Nanobody variants against an RNA 2',3'-cyclic phosphodiesterase

An arginine on a strand of the Aquifex aeolicus RNA 2',3'-cyclic phosphodiesterase offers a binder a positive charge, hydrogen-bond donors and a flat face to rest against. Here it meets a 122-residue nanobody. All structures and outcomes below are computed, and none has been tested at the bench.

Target sequence: MKVVRAFVGFFTSKSINEVAERIKKEVDLKIMGKWVEPQNVHMTLQFLGDITEAQAIEVIKNLQEISKKNIPFRIKYKGLGVFPDVKRPRVLWIGVSEGANKLTNLAKEVARLNAKKGIIPKNSKNFVPHVTICRIKSYDRKTLNELLRKYRTVEFGEDEVNKIALISSTLTSVGPIYTVVEEFYLGG

Starting binder: QVQLVESGGGMVQPGGSLRLSCAASGFKFSYYDMSWVRRAPGKGPEWVSHIDPSGDYTFYADSVKGRFTISRDNAKNTLYLQMNSLKPEDTALYYCARDMAEYGWWQDYDHWGQGTQVTVSS

Backbone model:
């Protein structure tokens, strides 16, 4: 049985695609890791893990239905954060201010429909809208704290959320390769 | 079916060592971040250590740093935790967990093993 690693989401616009490169230069090796290349910058609504072809077909059907029931909306990218927390910063990310509630509602709808087909864990943490820019491997604590404080209120750009996609990933020695399996525009 | 099976626990005196193993099956082990989590008597889960898919990047809770070493063998689909200089406060049920924390939407761990008991007492 063939499986693919996949998620539901969308790629970001050029407004924030190069933020990772700019922040990487600003910290000048004081925060090191896998910085996300512009073509890979994306918003994840639901991580699916490994799914079968049959499960992918069901996800695609659900995304088509969701796209008909939702209209495009604006989001604004603001601030930096880390997962899981500042004592264990493994992921550096860009947050969302305007449109965060709409993103959260969209992610809940995706999860609800996919759950009816047995595709997700039964329990989840609250969804936090975010765009990963670095998977941190080492860092200077002072530099990271100053970076998070400096950017807390900074707006990086905006997007119109006008489509959702099933995206597969293939892990390579140089990082993931993402492929759009199927996408749907919001609002029919 | 995703399966995670821990082994290697037991009773040791303070200052002793144990090596835990976790056999993984039912998924592409080399694609996933993995963690060790422990539950001491009467307490909730406590994160212990994390390792990335390649095995190159490891992270430790302050309470175990310098004493514990996480590793993986992707060819054998096995996760390890070497525990040295064990203390009574390390007494706990130790779980192998598939780590999903970087996605922010899922709970931190989507699959757990059944755990292996480590008891440190004089």
């Amino acid at each position: 049985m063939k499986v693919v690693r996949a998620f539901v989401g969308f790629f970001t616009s050029k407004s924030i695609n190069e933020v990772a490169e700019r922040i990487k230069k600003e910290v000048d090796l004081k925060i090191m890791g896998k910085w996300v290349e512009p073509q890979n910058v994306h918003m994840t609504l639901q991580f699916l893990g490994d799914i079968t072809e049959a499960q992918a077909i069901e996800v695609i059907k659900n995304l088509q239905e969701i796209s008909k029931k939702n209209i495009p909306f604006r989001i604004k990218y603001k601030g930096l954060g880390v997962f899981p927390d500042v004592k264990r910063p493994r992921v550096l990310w860009i947050g969302v201010s305007e449109g965060a509630n709409k993103l959260t509602n969209l992610a809940k709808e995706v999860a609800r429909l996919n759950a009816k087909k047995g595709i997700i864990p039964k329990n989840s943490k609250n969804f936090v809208p975010h765009v990963t820019i670095c998977r941190i491997k080492s860092y200077d604590r002072k530099t990271l704290n100053e970076l998070l404080r400096k950017y807390r209120t900074v707006e990086f750009g905006e997007d119109e959320v006008n489509k959702i996609a099933l995206i597969s990933s293939t892990l390579t020695s140089v990082g993931p390769i993402y492929t759009v399996v199927e996408e749907f525009y919001l609002g029919g | 079916q995703v399966q995670l099976v821990e082994s290697g626990g037991g009773m040791v005196q303070p200052g002793g060592s144990l090596r835990l193993s976790c056999a993984a099956s039912g998924f592409k082990f080399s694609y996933y971040d993995m963690s060790w989590v422990r539950r001491a008597p009467g307490k909730g889960p406590e994160w212990v250590s994390h390792i990335d898919p390649s095995g190159d990047y490891t992270f430790y809770a302050d309470s175990v740093k310098g004493r514990f070493t996480i590793s993986r063998d992707n060819a054998k689909n096995t996760l390890y935790l070497q525990m040295n200089s064990l203390k009574p406060e390390d007494t706990a049920l130790y779980y192998c967990a598939r780590d999903m924390a970087e996605y922010g939407w899922w709970q931190d761990y989507d699959h757990w093993g059944q755990g292996t008991q480590v008891t440190v007492s004089s």

Numbering runs sequentially along each chain, without an antibody scheme. The arginine is target R90, initially met by binder H50 and F59 in CDR2 and D99 in CDR3. Binder M100 and Y103 lie against target F47, while binder Y31 and Y32 in CDR1 meet target R5 and D50. Each round makes one edit to the working design, the best so far.

Q: Is the F59I variant expected to bind the target worse?

A: No, about equally. Isoleucine rests against target R90 as phenylalanine does, and in a shifted pose binder D33 gains a salt bridge to that arginine. Simple packing here apparently needs no ring. The working design keeps F59.

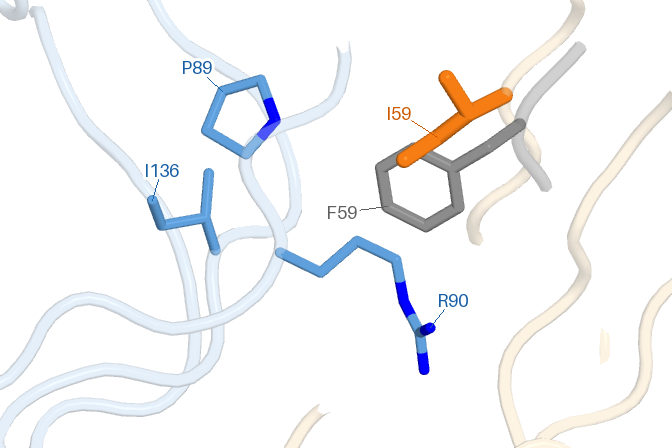
F59I near target P89, R90 and I136, with the old side chain gray, the new one orange and target residues blue. Each close-up shows one of several predicted models, with close polar atoms joined by dashes; a bond that most other predictions lack is treated as absent in the text.

Q: Does F59W improve the fit with the target?

A: No, predicted binding is about the same. The larger ring trades target R90 for K137, and the pose shifts, bringing binder Y31 against target T172 and S173. Extra bulk seems to rearrange contacts without a net gain, so F59 stays.

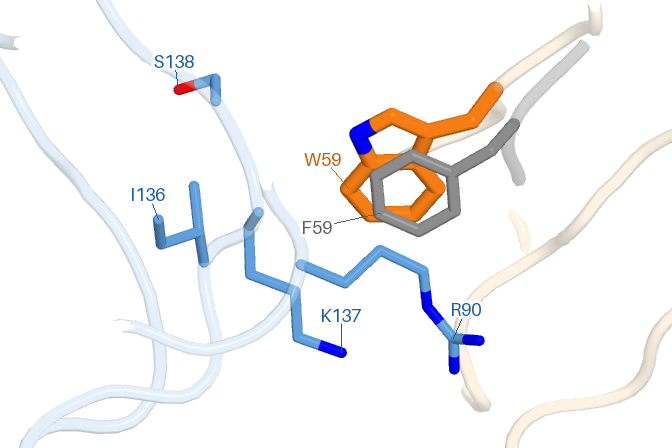
F59W with target R90, I136, K137 and S138.

Q: Does W106E make this a weaker binder?

A: No, modelled binding is essentially unchanged. The CDR3 tryptophan only grazes target Q46, F47 and S124, whereas glutamate, in a shifted pose, hydrogen-bonds to the target's loop backbone at K125, N126 and F127. The contacts do not explain why these bonds bring no benefit. The edit is set aside.

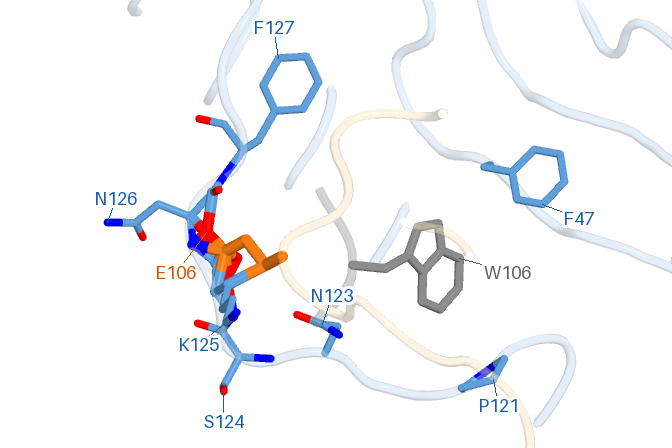
W106E with target F47, P121 and N123 through F127.

Q: Is F59Y an edit I'd regret ordering?

A: No, it greatly improves predicted binding. Tyrosine keeps the ring against target R90 and adds a hydrogen bond to the backbone of target I136. The pose shifts, and binder Y31 picks up target V3 and V4. The added hydroxyl plausibly anchors CDR2 to a strand whose backbone has a bonding partner to spare. F59Y enters the working design.

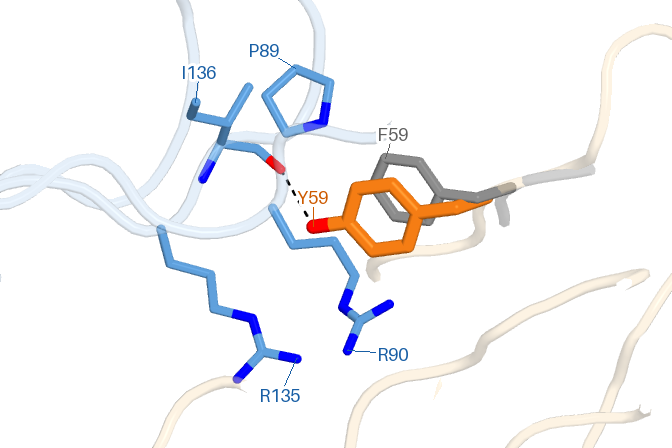
F59Y with target P89, R90, R135 and I136.

Q: What does H50V do to binding?

A: It is predicted to weaken it. Valine still touches target R90 but cannot make histidine's hydrogen bond to it. Binder D33 also switches its salt bridge from target R135 to R90, and binder Y57 loses contact with R135. A purely nonpolar side chain may be a poor neighbour for the arginine's charged tip. H50 stays.

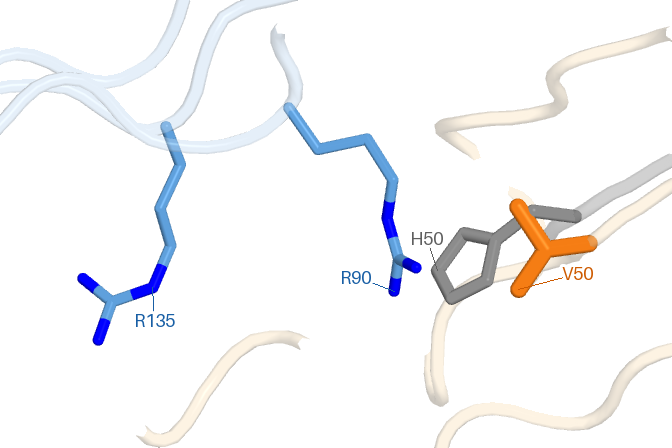
H50V with target R90 and R135.

Q: I need a binder at least as good as the working design. Does Y59K clear that bar?

A: No, it is predicted to fall far short. Tyrosine lies against target R90 and bonds to the I136 backbone, but the lysine variant cannot be placed reliably, so its contacts are unknown. Losing the ring and hydroxyl while adding positive charge near target R90, R135 and K137 is a likely cause. Y59 stays.

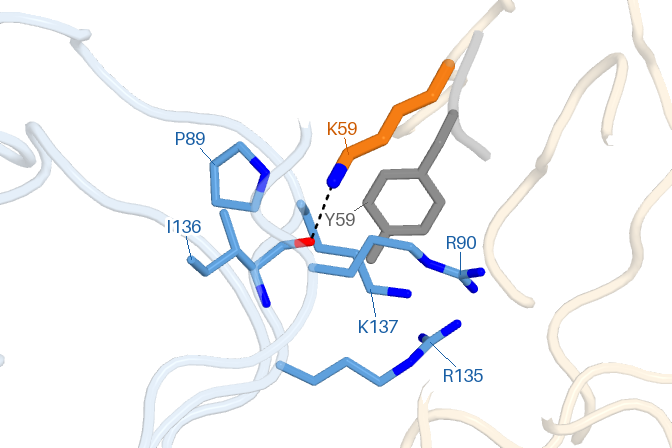
Y59K with target P89, R90, R135, I136 and K137.

Q: Is the H50D variant going to bind the target worse?

A: Yes, worse in the prediction. Aspartate replaces histidine's hydrogen bond and packing at target R90 with salt bridges to R90 and K137, but the nanobody adopts a different pose. Those attractive charge pairs may come at the expense of the wider fit. The edit is dropped.

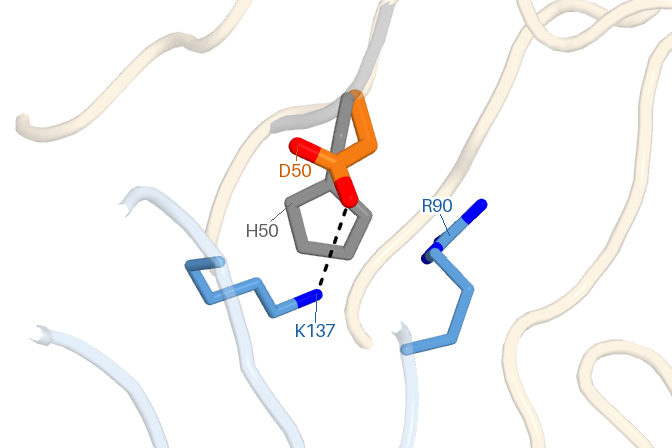
H50D with target R90 and K137, the old binder overlaid on the new pose.

Q: Does Y59E improve complementarity at the interface?

A: No, computed binding worsens sharply. Glutamate only brushes target R88 and R90, and the bond to target I136 is gone. As the pose shifts, binder K28 lets go of target V3 and D50. With both charges faring badly, position 59 seems to depend on tyrosine's shape and hydroxyl, and the working design keeps it.

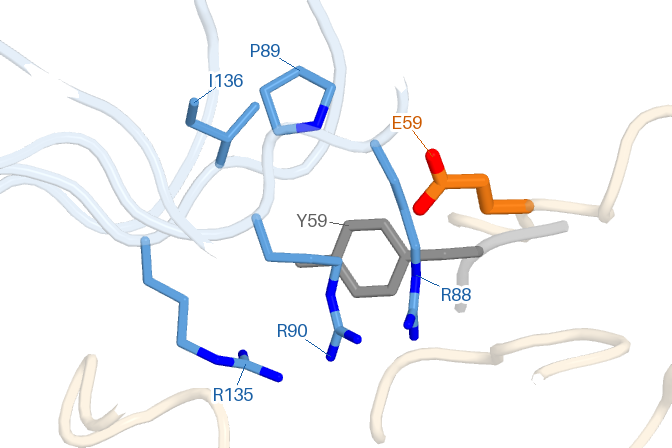
Y59E with target R88, P89, R90, R135 and I136.

Q: Does W105T make the nanobody a weaker binder?

A: Yes, it is predicted to be far weaker. This CDR3 tryptophan spans target A107 on a helix and S124 and F127 in a loop. Threonine touches target F47 instead, the pose shifts, and binder K28 again loses its hold. A small side chain probably cannot fill the space between helix and loop. W105 stays.

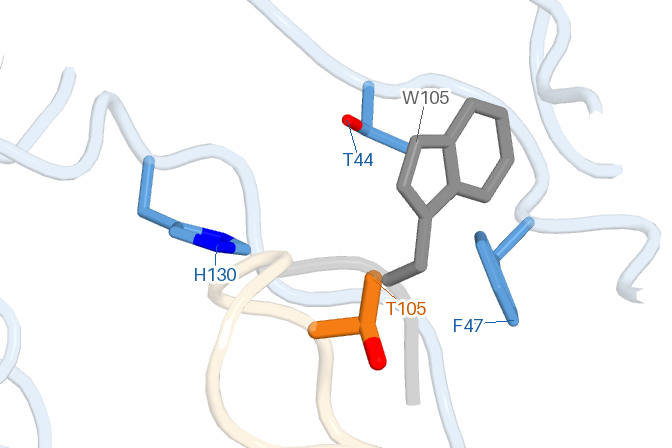
W105T with target T44, F47 and H130, the old binder overlaid on the new pose.

Q: Would I regret ordering H50T, as far as binding goes?

A: No, predicted binding improves. Threonine rests against target R90, without histidine's hydrogen bond in this model. Binder D33 gains a salt bridge to R90, and binder Y59 a hydrogen bond to target R135. Valine gains the same salt bridge yet fares worse, so that cannot be the whole reason. Taken with aspartate, the results suggest a preference for a small, polar, uncharged side chain. H50T joins F59Y in the working design.

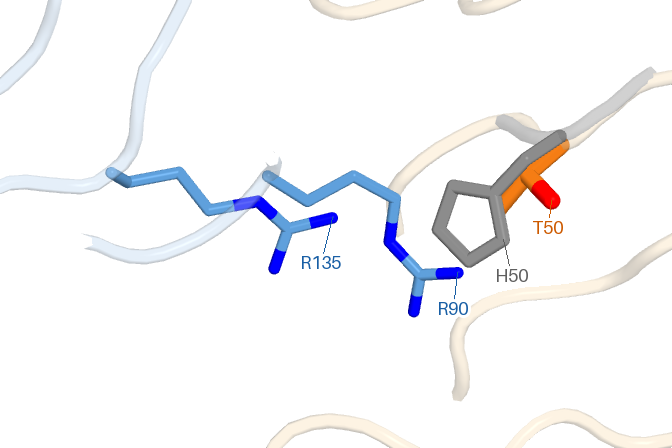
H50T with target R90 and R135.

Q: What does Y103T do to binding?

A: It weakens modelled binding. Threonine keeps this CDR3 position against target F47 but loses tyrosine's hydrogen bond to target R5, presumably because its hydroxyl cannot reach as far. The backbone bond between binder W106 and target N126 also disappears. Y103 stays.

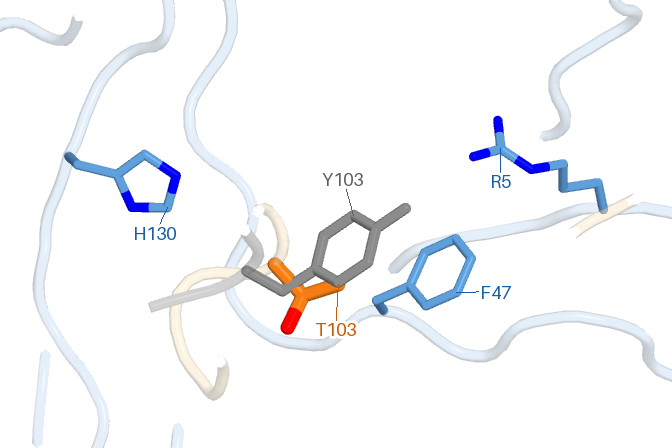
Y103T with target R5, F47 and H130.

Q: Does the W106D variant at least match the working design?

A: Yes, and it is predicted to surpass it. Aspartate preserves the hydrogen bonds that this position's backbone makes to target S124 and N126, and adds side-chain bonds to both, although binder Y59 loses its bond to target R135. A short hydrogen-bond acceptor seems to suit this polar loop. The glutamate variant belongs to an earlier working design, so length alone may not explain the difference. W106D is carried forward.

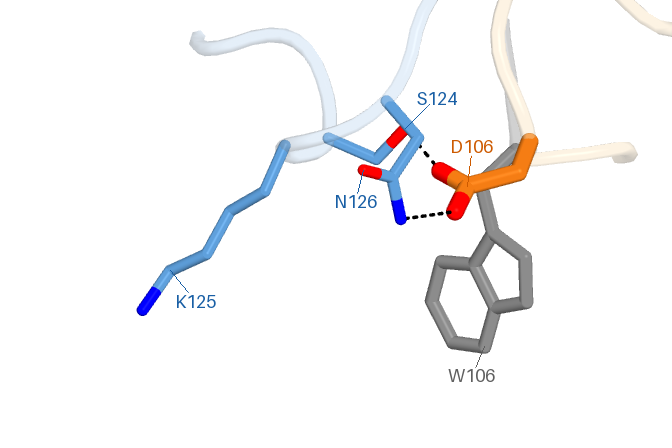
W106D with target S124, K125 and N126.

Q: Is the M100I variant expected to bind worse?

A: Yes, far worse. Methionine lies against target F47, while isoleucine finds no lasting contact, and binder K28 and Y31 lose target V3. Both side chains are hydrophobic, so methionine's reach and flexibility probably make the difference. M100 stays.

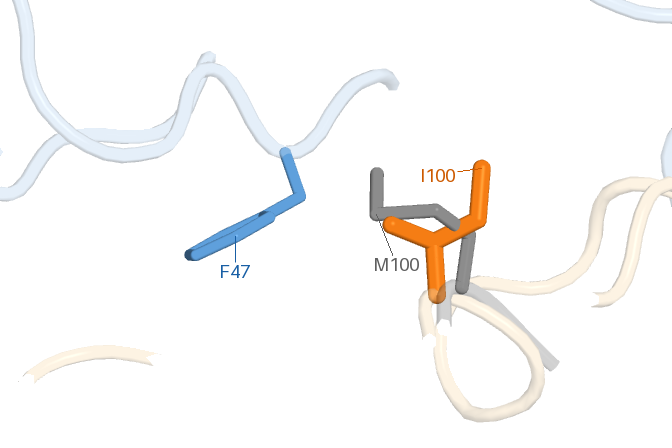
M100I with target F47.

Q: Does Y32H give a more complementary interface?

A: No, predicted binding is much worse. Tyrosine sits against target F47, G49 and D50 and hydrogen-bonds to both the backbone and side chain of D50. The histidine variant yields no trustworthy pose to compare, but its shorter side chain may be unable to combine those roles. Y32 stays.

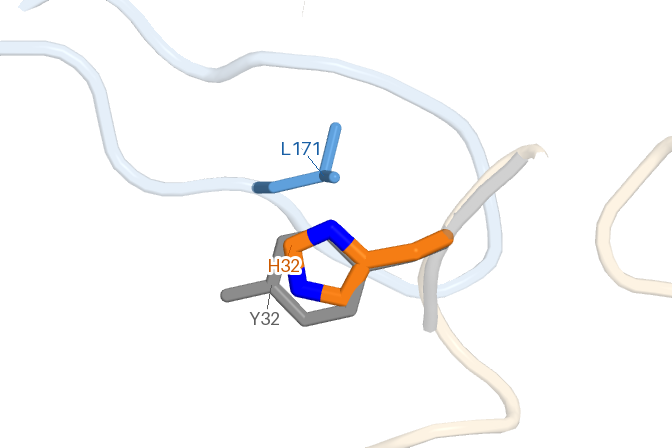
Y32H with target L171, the old binder overlaid on the new pose.

The best design overall carries H50T, F59Y and W106D. It is predicted to bind far better than the start, and its interface is modelled with confidence.

Final binder: QVQLVESGGGMVQPGGSLRLSCAASGFKFSYYDMSWVRRAPGKGPEWVSTIDPSGDYTYYADSVKGRFTISRDNAKNTLYLQMNSLKPEDTALYYCARDMAEYGWDQDYDHWGQGTQVTVSS

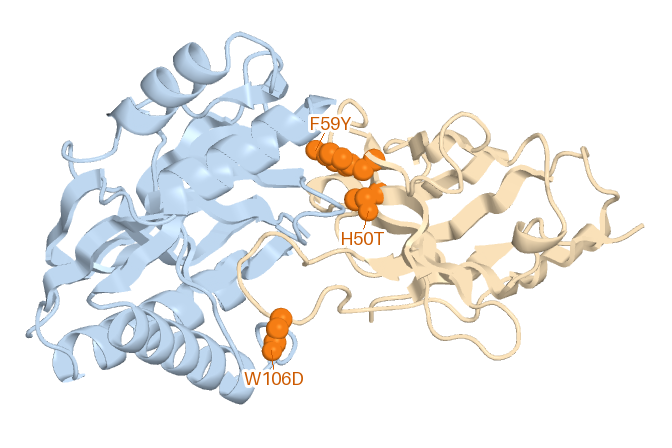
The whole final complex, with the target pale blue, the binder pale orange and the side chains changed by H50T, F59Y and W106D as orange spheres.

At the target's basic patch, the predictions favor tyrosine at binder position 59, lying on target R90 and bonding to the I136 backbone, and a small, neutral, polar residue at binder position 50, where threonine hydrogen-bonds to R90 in the final model. Binder D33, D99, E102 and D108 supply salt bridges to the target's arginines, though no round tests them.

Around target F47, the predictions favor flexible methionine at binder position 100 and tyrosines at 32 and 103, which also reach target D50 and R5 respectively. Along the target loop from S124 to F127, they favor a large aromatic at binder position 105 beside a short hydrogen-bond acceptor at 106. They argue against shortening the side chains at binder positions 32, 100, 103 and 105, against valine or aspartate at 50, and against either charge at 59, however inviting the nearby arginines make an acid look.